# Editing a minibinder against a response regulator receiver domain

The starting design is a 67-residue minibinder that lays one of its strands alongside a strand of its target, a response regulator receiver domain-containing protein from Desulfuromonas thiophila.

Target sequence: MNSTLDVLITRAENRTATQEEQLHQLARQTGGRPLSVANLAEAVSALRNCDQPIVLLSERFDRSSALEMIRLLRQCNRRVRIILLADTDNVSFLRQARSAGIFYHALEPRSEEDLAELKLALHSAVEQCHEQQQAEQREHRLWRHLATALG

Starting binder: MSEIKRVVFQFEVRNEDGEVVDYEEEEREVPEEEIPFAYQTIERDGKTYRVMGVQNNGESFKVRARP

In silico complex, binder last:
């Protein structure tokens, strides 16, 4: 594969520099290119230039409602996969996030074992992006053959 | 509202050192509203597990749980 997938890492006020670097390394380990975004405007700009972005969305990103953020990001790029890193186990919030169409949810990682769980989620998202790319390549090849036959 | 979803539950099996040595999977069809969320507790055959994460694959879900 000649290209990497963008993994947008949203800032969180309660995350240390070490924790931020751990997330960047995790994205690289799964075959993604980490891109830090500090606010909503940066996130939107980055999404408009990505094919199948993956977003690690902190509940505390940009102080805006996380639900409104999820909806906006999906509108900006319908191929986005959002991994929600929640601060709480609030079921009402998580149910609404699920209905808004997040790909995965877990709590903000605090340990190596938590990071291992997140790595599995990232790996699954990357695999889905690759599978979709392969399916699209097969579909394009079919259409080329059909066009040649009709020509 | 109560759409039935296919859910694959993946239960970790750990040794005495705390390392994962196996996974036991169960597939169930459950109403979407009954699919658990991260950090909730679920029971299986009298044994308690904590949900570590939930993945939405569109037509199905995957729930990973730790004893």
């Amino acid at each position: 594969m000649n290209s990497t997938l963008d993994v947008l890492i949203t800032r969180a006020e309660n995350r240390t520099a070490t924790q931020e670097e751990q997330l960047h390394q995790l994205a690289r380990q799964t075959g993604g290119r980490p891109l830090s975004v500090a606010n909503l405007a940066e996130a939107v700009s980055a999404l408009r230039n990505c094919d199948q972005p993956i977003v690690l969305l902190s509940e505390r990103f940009d102080r805006s409602s996380a639900l409104e953020m999820i909806r906006l990001l999906r509108q900006c790029n319908r191929r986005v996969r959002i991994i929600l890193l929640a601060d709480t186990d609030n079921v009402s919030f998580l149910r609404q996030a699920r209905s808004a169409g997040i790909f995965y949810h877990a709590l903000e990682p605090r340990s190596e074992e938590d990071l291992a769980e997140l790595k599995l989620a990232l790996h699954s998202a990357v695999e889905q992006c690759h599978e979709q790319q392969q399916a699209e390549q097969r579909e394009h090849r079919l259409w080329r053959h059909l066009a040649t036959a009709l020509g | 509202m109560s759409e039935i979803k296919r859910v694959v539950f993946q239960f970790e099996v750990r040794n005495e050192d705390g390392e994962v040595v196996d996974y036991e999977e169960e597939e169930r069809e459950v109403p979407e509203e009954e699919i658990p969320f991260a950090y909730q507790t679920i029971e299986r055959d009298g044994k308690t597990y904590r949900v570590m994460g939930v993945q939405n694959n569109g037509e199905s879900f995957k729930v990973r749980a730790r004893p």

Binder Val54 and Asn56, in strand 4, pair their backbones with target His105 and Phe103. A binder loop carrying Phe37 rests against the target helix bearing Val91, Leu94, Arg95 and Arg98, while binder Arg14, Arg64 and Arg66 form salt bridges with the acidic patch of target Glu113 and Glu117. Throughout, residues numbered above 67 are the target's and the rest are the binder's.

All structures and binding outcomes here are computed, and none has been checked by experiment. Each step edits the incumbent, the best design so far, and is judged against it.

## Step 1: Glu32 to Lys, Pro36 to Ile, Phe37 to Leu, Arg64 to Leu

In the loop, Glu32 grazes target Arg98, Pro36 hydrogen-bonds to it through the backbone, and Phe37 nestles among Val91, Leu94, Arg95, Arg98 and His105. Arg64, in strand 5, engages Tyr104, Glu117 and Leu120.

With these edits installed, the design is predicted to be a far inferior binder. No reliable pose emerges, and the blame cannot be assigned to one edit.

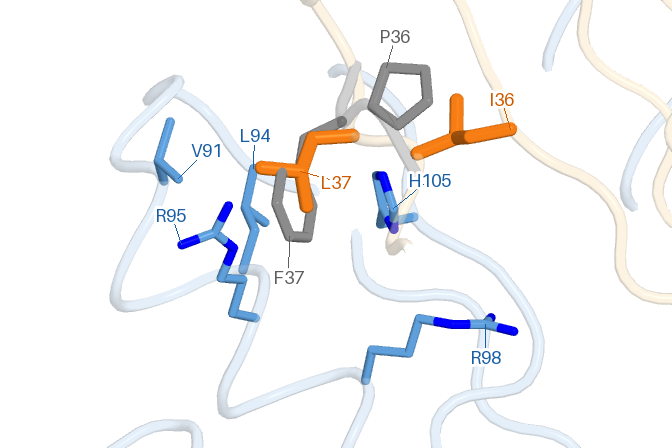
Phe37 to Leu and Pro36 to Ile near target Val91, Leu94, Arg95, Arg98 and His105, with old side chains gray, new ones orange and target residues blue. Throughout, dashed lines are the polar contacts of just the one model drawn; the description keeps to bonds found in a majority of the models.

## Step 2: Met52 to Leu

Met52, in strand 4, lies against target Glu117. The predicted outcome is a wash, and the incumbent stays. Leucine, similarly sized and nonpolar, keeps that contact, although Arg14 loses its bridge to Glu113 and the loop loses contacts with His105.

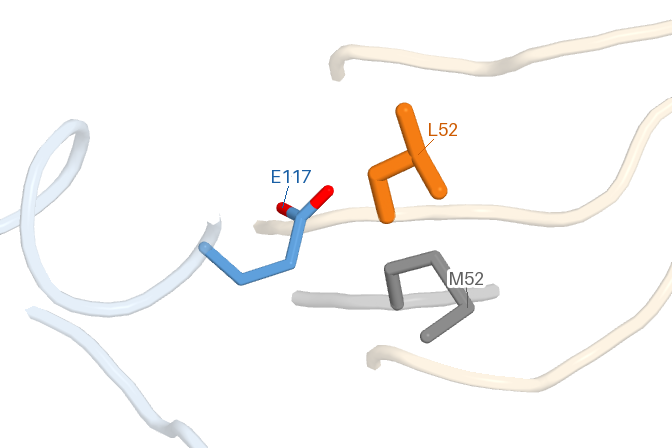
Met52 to Leu beside target Glu117.

## Step 3: Tyr39 to Gly

Tyr39, in strand 3, rests on target Leu107. In the glycine variant, the modelled bond with the target is stronger, making this the new incumbent.

Glycine hardly reaches Leu107, but Ala38 now packs against Ala106 and Leu107, and the Gly53 backbone hydrogen-bonds to Glu117. Binder Glu12 also no longer sits near the like-charged Glu117. Removing the ring probably lets its neighbors settle closer.

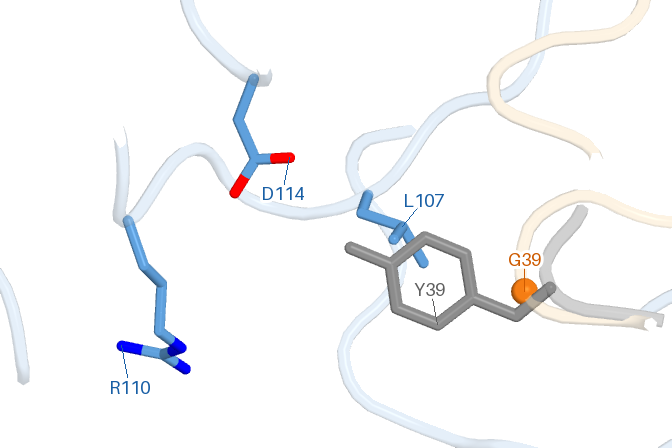
Tyr39 to Gly with target Leu107, Arg110 and Asp114.

## Step 4: Phe61 to Trp

Phe61, in strand 5, leans on target Arg98. The sequence containing tryptophan is predicted to bind about as tightly, and is not retained. The larger ring makes the same contact, suggesting that either aromatic face suits the arginine.

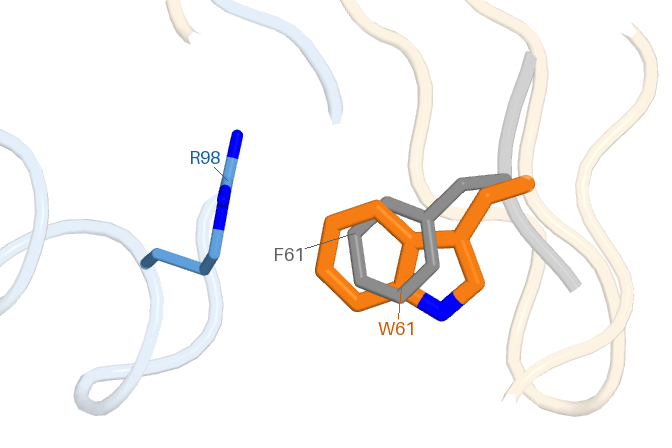
Phe61 to Trp beside target Arg98.

## Step 5: Phe37 to Asp, Arg50 to Trp, Asn56 to Trp, Arg64 to Ile

Phe37 sits between the target's helix and His105, and Arg50 brushes Leu107. Asn56 pairs with Phe103, while Arg64 bridges to Glu117 and touches Leu120.

With these edits introduced, predicted affinity falls sharply, and the binder has no dependable placement. Putting a charge beside Leu94 or removing the salt bridge could each be costly, but the edits are not separated.

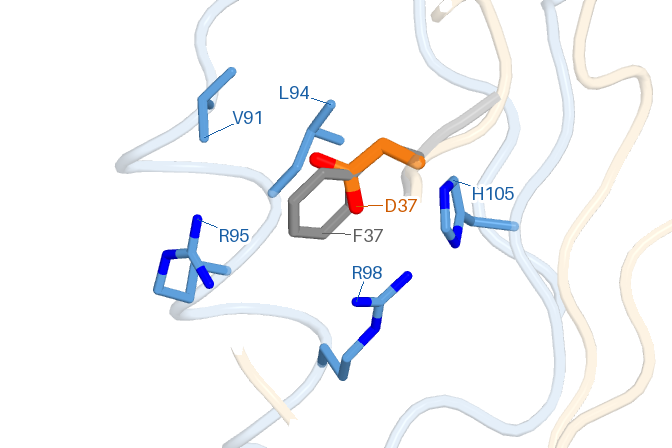
Phe37 to Asp, laid onto the earlier design's pose, with target Val91, Leu94, Arg95, Arg98 and His105.

## Step 6: Glu32 to Asp, Phe37 to Asn, Arg50 to Asn, Gln55 to Glu

Glu32 and Arg50 make only glancing contacts, and Phe37 occupies its site by the helix. Gln55, in strand 4, lies on target Phe103 and Tyr104 and hydrogen-bonds to Ser124.

The variant is predicted to be an equivalent binder, so the incumbent stands. Asp32 bridges to Arg95 and Arg98, while Asn37 touches Leu94 and His105 and hydrogen-bonds to Arg98. Glu55 keeps the old contacts, and Asn50 makes no lasting ones. The new polar interactions may offset the missing ring and the lost backbone bonds from Glu33, Ile35 and Pro36.

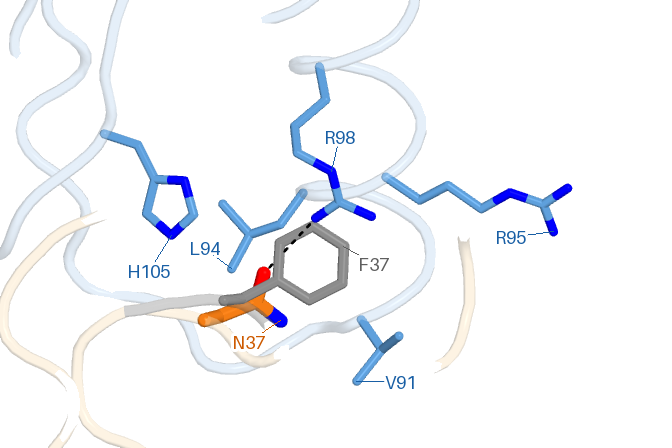
Phe37 to Asn with target Val91, Leu94, Arg95, Arg98 and His105.

## Step 7: Phe37 to Ile

Phe37 spans target Val91, Leu94, Arg95, Arg98 and His105. The computed outcome for isoleucine is a loss. It touches Asp89, Val91, Leu94 and His105 but neither arginine, so a compact, branched side chain seems to cover this site less well than a flat ring.

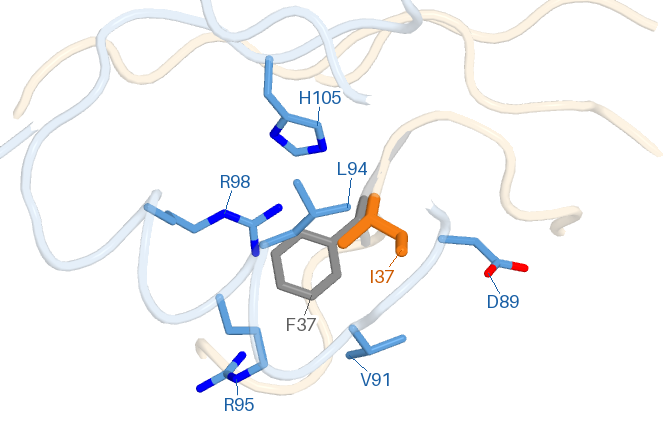
Phe37 to Ile with target Asp89, Val91, Leu94, Arg95, Arg98 and His105.

## Step 8: Phe37 to Leu

The same ring, reaching from target Val91 to His105, now gives way to leucine. The predicted bond is weaker than the incumbent's. Leucine keeps Val91, Leu94 and Arg95 but misses Arg98 and His105, and Ala38 slips off Leu107. Hydrophobicity alone is apparently not enough.

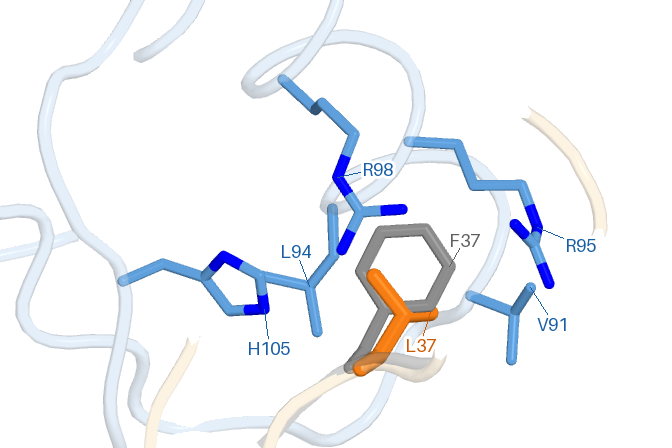
Phe37 to Leu with target Val91, Leu94, Arg95, Arg98 and His105.

## Step 9: Gln55 to Glu

Gln55 lies across target Phe103 and Tyr104 and hydrogen-bonds to Ser124. The sequence containing glutamate is predicted to bind more tightly and becomes the incumbent.

Glu55 keeps these contacts and adds a hydrogen bond to Gln128, which Asn57 gives up. A carboxylate accepting bonds from both Ser124 and Gln128 may explain the gain, even though Phe37 loses its packing with Val91 and Val54 with His105.

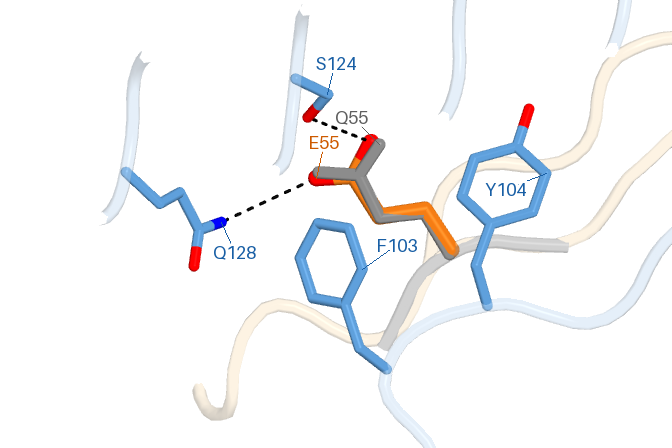
Gln55 to Glu with target Phe103, Tyr104, Ser124 and Gln128.

## Step 10: Met52 to Leu

Met52 still rests on target Glu117, now in a binder carrying Gly39 and Glu55. With leucine introduced, predicted affinity holds steady, and methionine stays. Leucine reproduces the contact and adds none.

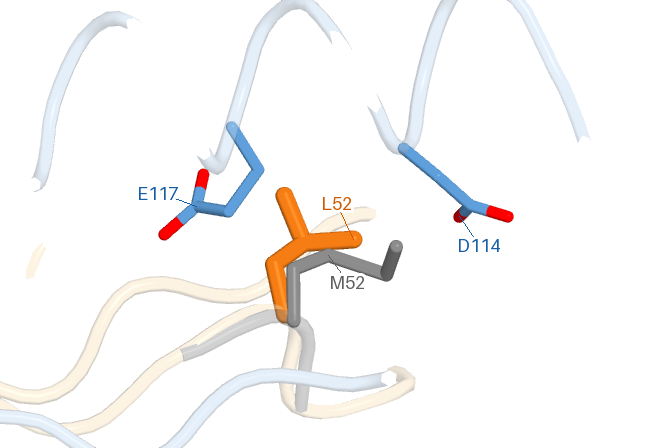
Met52 to Leu with target Asp114 and Glu117.

## Step 11: Arg14 to Met, Glu33 to Asp, Phe37 to His, Arg66 to Lys

Arg14 and Arg66 both bridge to target Glu113. The Glu33 backbone bonds to Arg95, and Phe37 contacts Leu94, Arg95, Arg98 and His105.

With these edits installed, the design is expected to be an inferior binder. Met14 has no stable contact and Lys66 only skims Glu113, so both bridges vanish. Asp33 keeps the backbone bond, while His37 touches Val91, Leu94 and His105 but neither arginine. The lost charge pairs and the altered ring are both plausible causes.

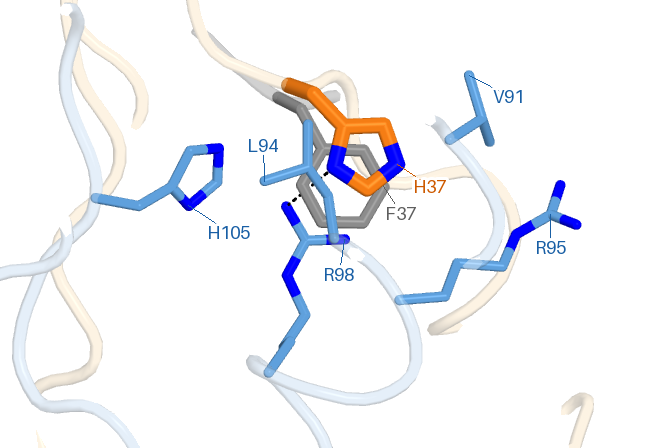
Phe37 to His with target Val91, Leu94, Arg95, Arg98 and His105.

## Step 12: Gly53 to Ala

Gly53, in strand 4, hydrogen-bonds through its backbone to target Glu117. The predicted outcome for alanine is a large loss. Its methyl group meets Tyr104, the backbone bond disappears, Phe37 leaves His105, and Glu12 again lies near Glu117. The fit here seems too close for even a small side chain.

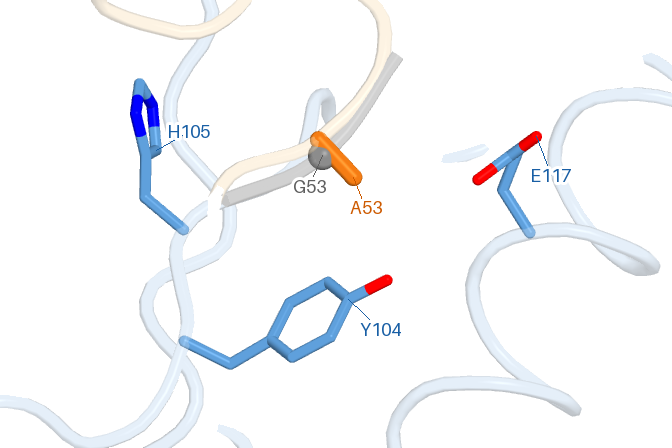
Gly53 to Ala with target Tyr104, His105 and Glu117.

## Step 13: Asp17 to Asn, Glu33 to Asp, Met52 to Leu, Glu55 to Gln

Asp17, in a loop, has no regular target contact. Glu33 bonds to Arg95 through its backbone, Met52 touches Glu117, and Glu55 hydrogen-bonds to Ser124 and Gln128.

In this variant, the predicted bond is stronger, and all four edits pass into the new incumbent. Asn17 remains without a partner, Asp33 keeps the backbone bond, and Leu52 reaches Glu113 as well as Glu117. Gln55 hands the Gln128 bond back to Asn57. Broader packing and a less negative binder may suit the acidic patch, but this step cannot apportion credit.

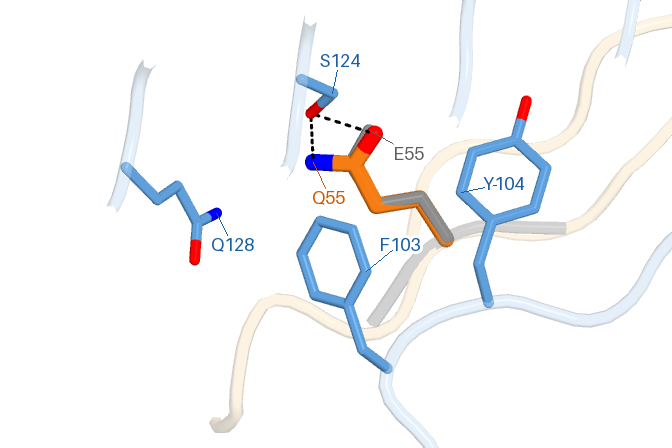
Glu55 to Gln with target Phe103, Tyr104, Ser124 and Gln128.

## Step 14: Ala38 to Leu

Ala38, in the loop, tucks against target His105, Ala106 and Leu107, with a backbone bond to His105. The sequence containing leucine is predicted to bind much more loosely. The backbone bond survives, but residues 37 and 38 both stop packing against His105. The extra bulk probably displaces the loop.

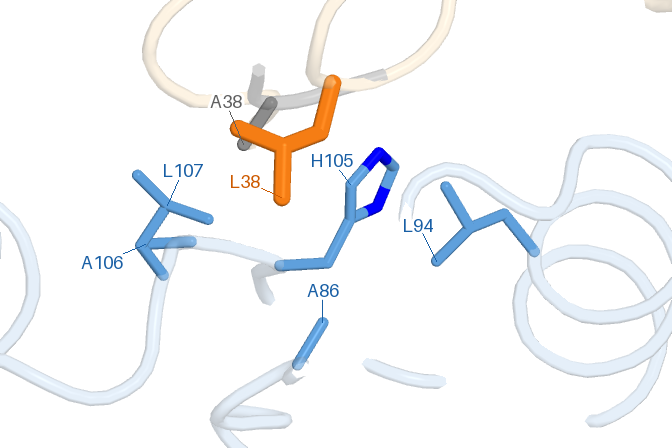
Ala38 to Leu with target Ala86, Leu94, His105, Ala106 and Leu107.

## Step 15: Asn56 to Trp

Asn56 pairs its backbone with target Phe103 and also packs against it. With tryptophan introduced, predicted affinity falls. The pairing persists without the packing, and Asn57 now bonds to Gln128 through its backbone instead. The large ring appears to find no useful surface.

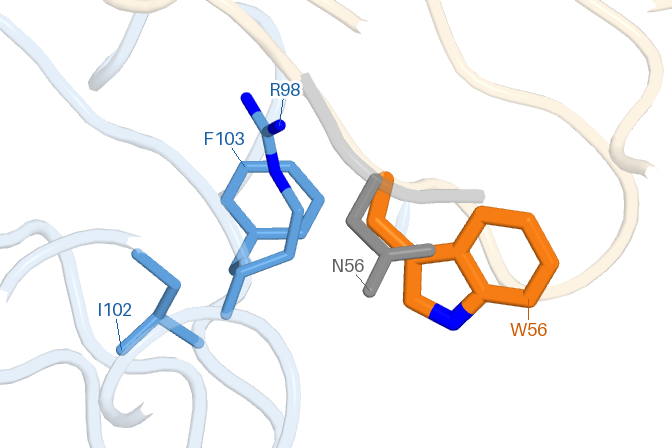
Asn56 to Trp with target Arg98, Ile102 and Phe103.

## Step 16: Ile35 to Glu

Ile35, in the loop, lies against target Arg98 and bonds to it through the backbone. With glutamate installed, the design is predicted to be an inferior binder.

Glu35 bridges to Arg98 and touches Arg95, but its backbone bond goes, as does Asp33's bond to Arg95. Phe37 trades both arginines for Asp89 and Val91. The salt bridge seems not to repay this rearrangement.

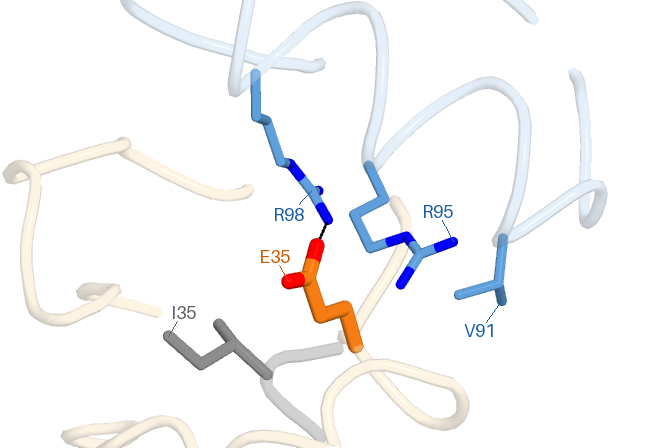
Ile35 to Glu with target Val91, Arg95 and Arg98.

## Step 17: Val54 to Trp

Val54 pairs its backbone with target His105. The computed outcome for tryptophan is a large loss. The pairing remains, and the ring adds contacts with Arg98, Ile102 and His105. These do not explain the result, though crowding between the strand and helix is possible.

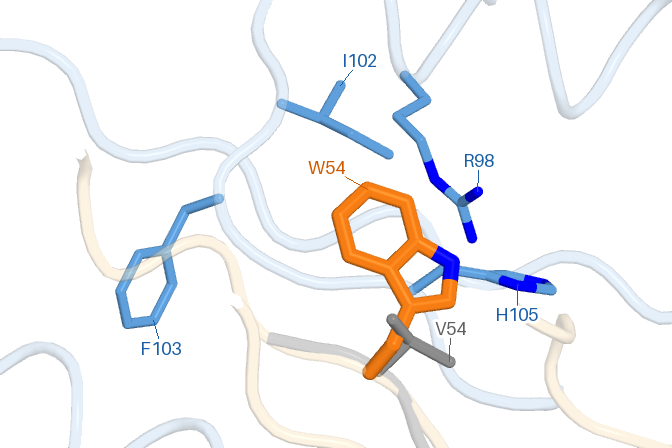
Val54 to Trp with target Arg98, Ile102, Phe103 and His105.

## Step 18: Pro36 to Leu

Pro36 makes a backbone hydrogen bond to target Arg98. In the leucine variant, the modelled bond with the target is far weaker. Leucine keeps the hydrogen bond, but Ile35 moves from Arg98 to Val91, Leu94 and Arg95, and Phe37 loses Arg95. Proline's rigidity probably holds its neighbors in place.

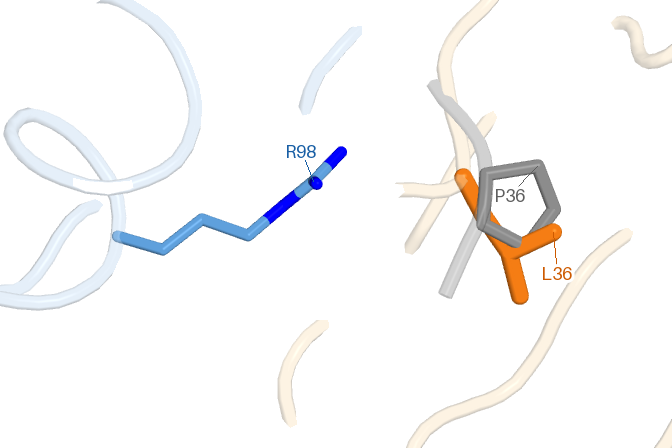
Pro36 to Leu beside target Arg98.

## Step 19: Leu52 to Met

Leu52 covers target Glu113 and Glu117. The sequence containing methionine is predicted to bind more loosely, so leucine stays. Methionine touches only Glu117. Leucine made no difference in steps 2 and 10, when it too missed Glu113, so its advantage probably depends on a background that lets it reach both.

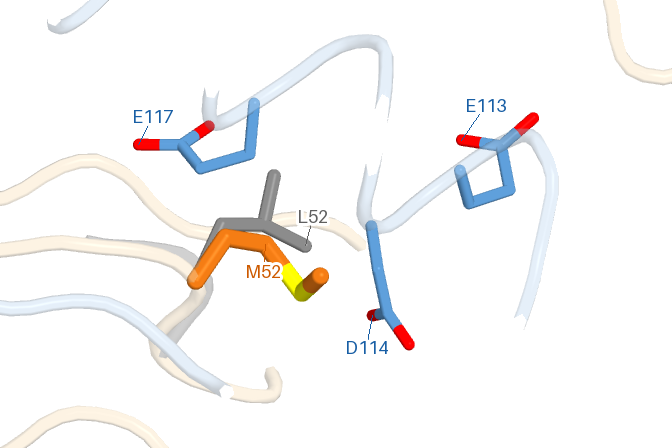
Leu52 to Met with target Glu113, Asp114 and Glu117.

## What the target wants from a binder

The best design is the incumbent from step 13, predicted to bind far better than the start and with a confidently modelled interface. It carries Asp17 to Asn, Glu33 to Asp, Tyr39 to Gly and Met52 to Leu.

Final binder: MSEIKRVVFQFEVRNENGEVVDYEEEEREVPEDEIPFAGQTIERDGKTYRVLGVQNNGESFKVRARP

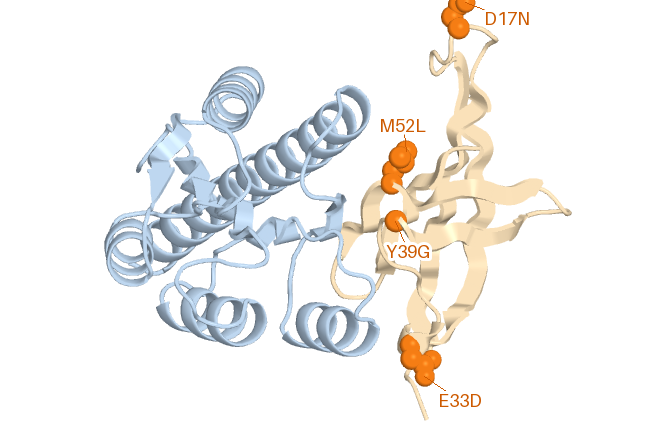
The final complex, with the target pale blue, the binder pale orange and side chains that differ from the start as orange spheres.

The predictions favor a close backbone fit along target Phe103 to Leu107. That means glycine at binder positions 39 and 53, alanine at 38, and the modest side chains of Val54 and Asn56. Position 55 suits glutamine or glutamate, with either it or Asn57 bonding to target Gln128.

Against the helix bearing Arg95 and Arg98, they favor a loop shaped by Ile35 and Pro36, with phenylalanine at 37 and either phenylalanine or tryptophan nearby at 61. Asparagine at 37 breaks even only in the company of other edits. At target Glu113 and Glu117, they favor leucine at 52 and retaining the arginines at 14, 64 and 66, although those are never tested singly.

The predictions argue against added bulk at 38, 53, 54 and 56, aliphatic substitutes for Phe37, and loop edits that gain a contact while pulling their neighbors off the target's arginines.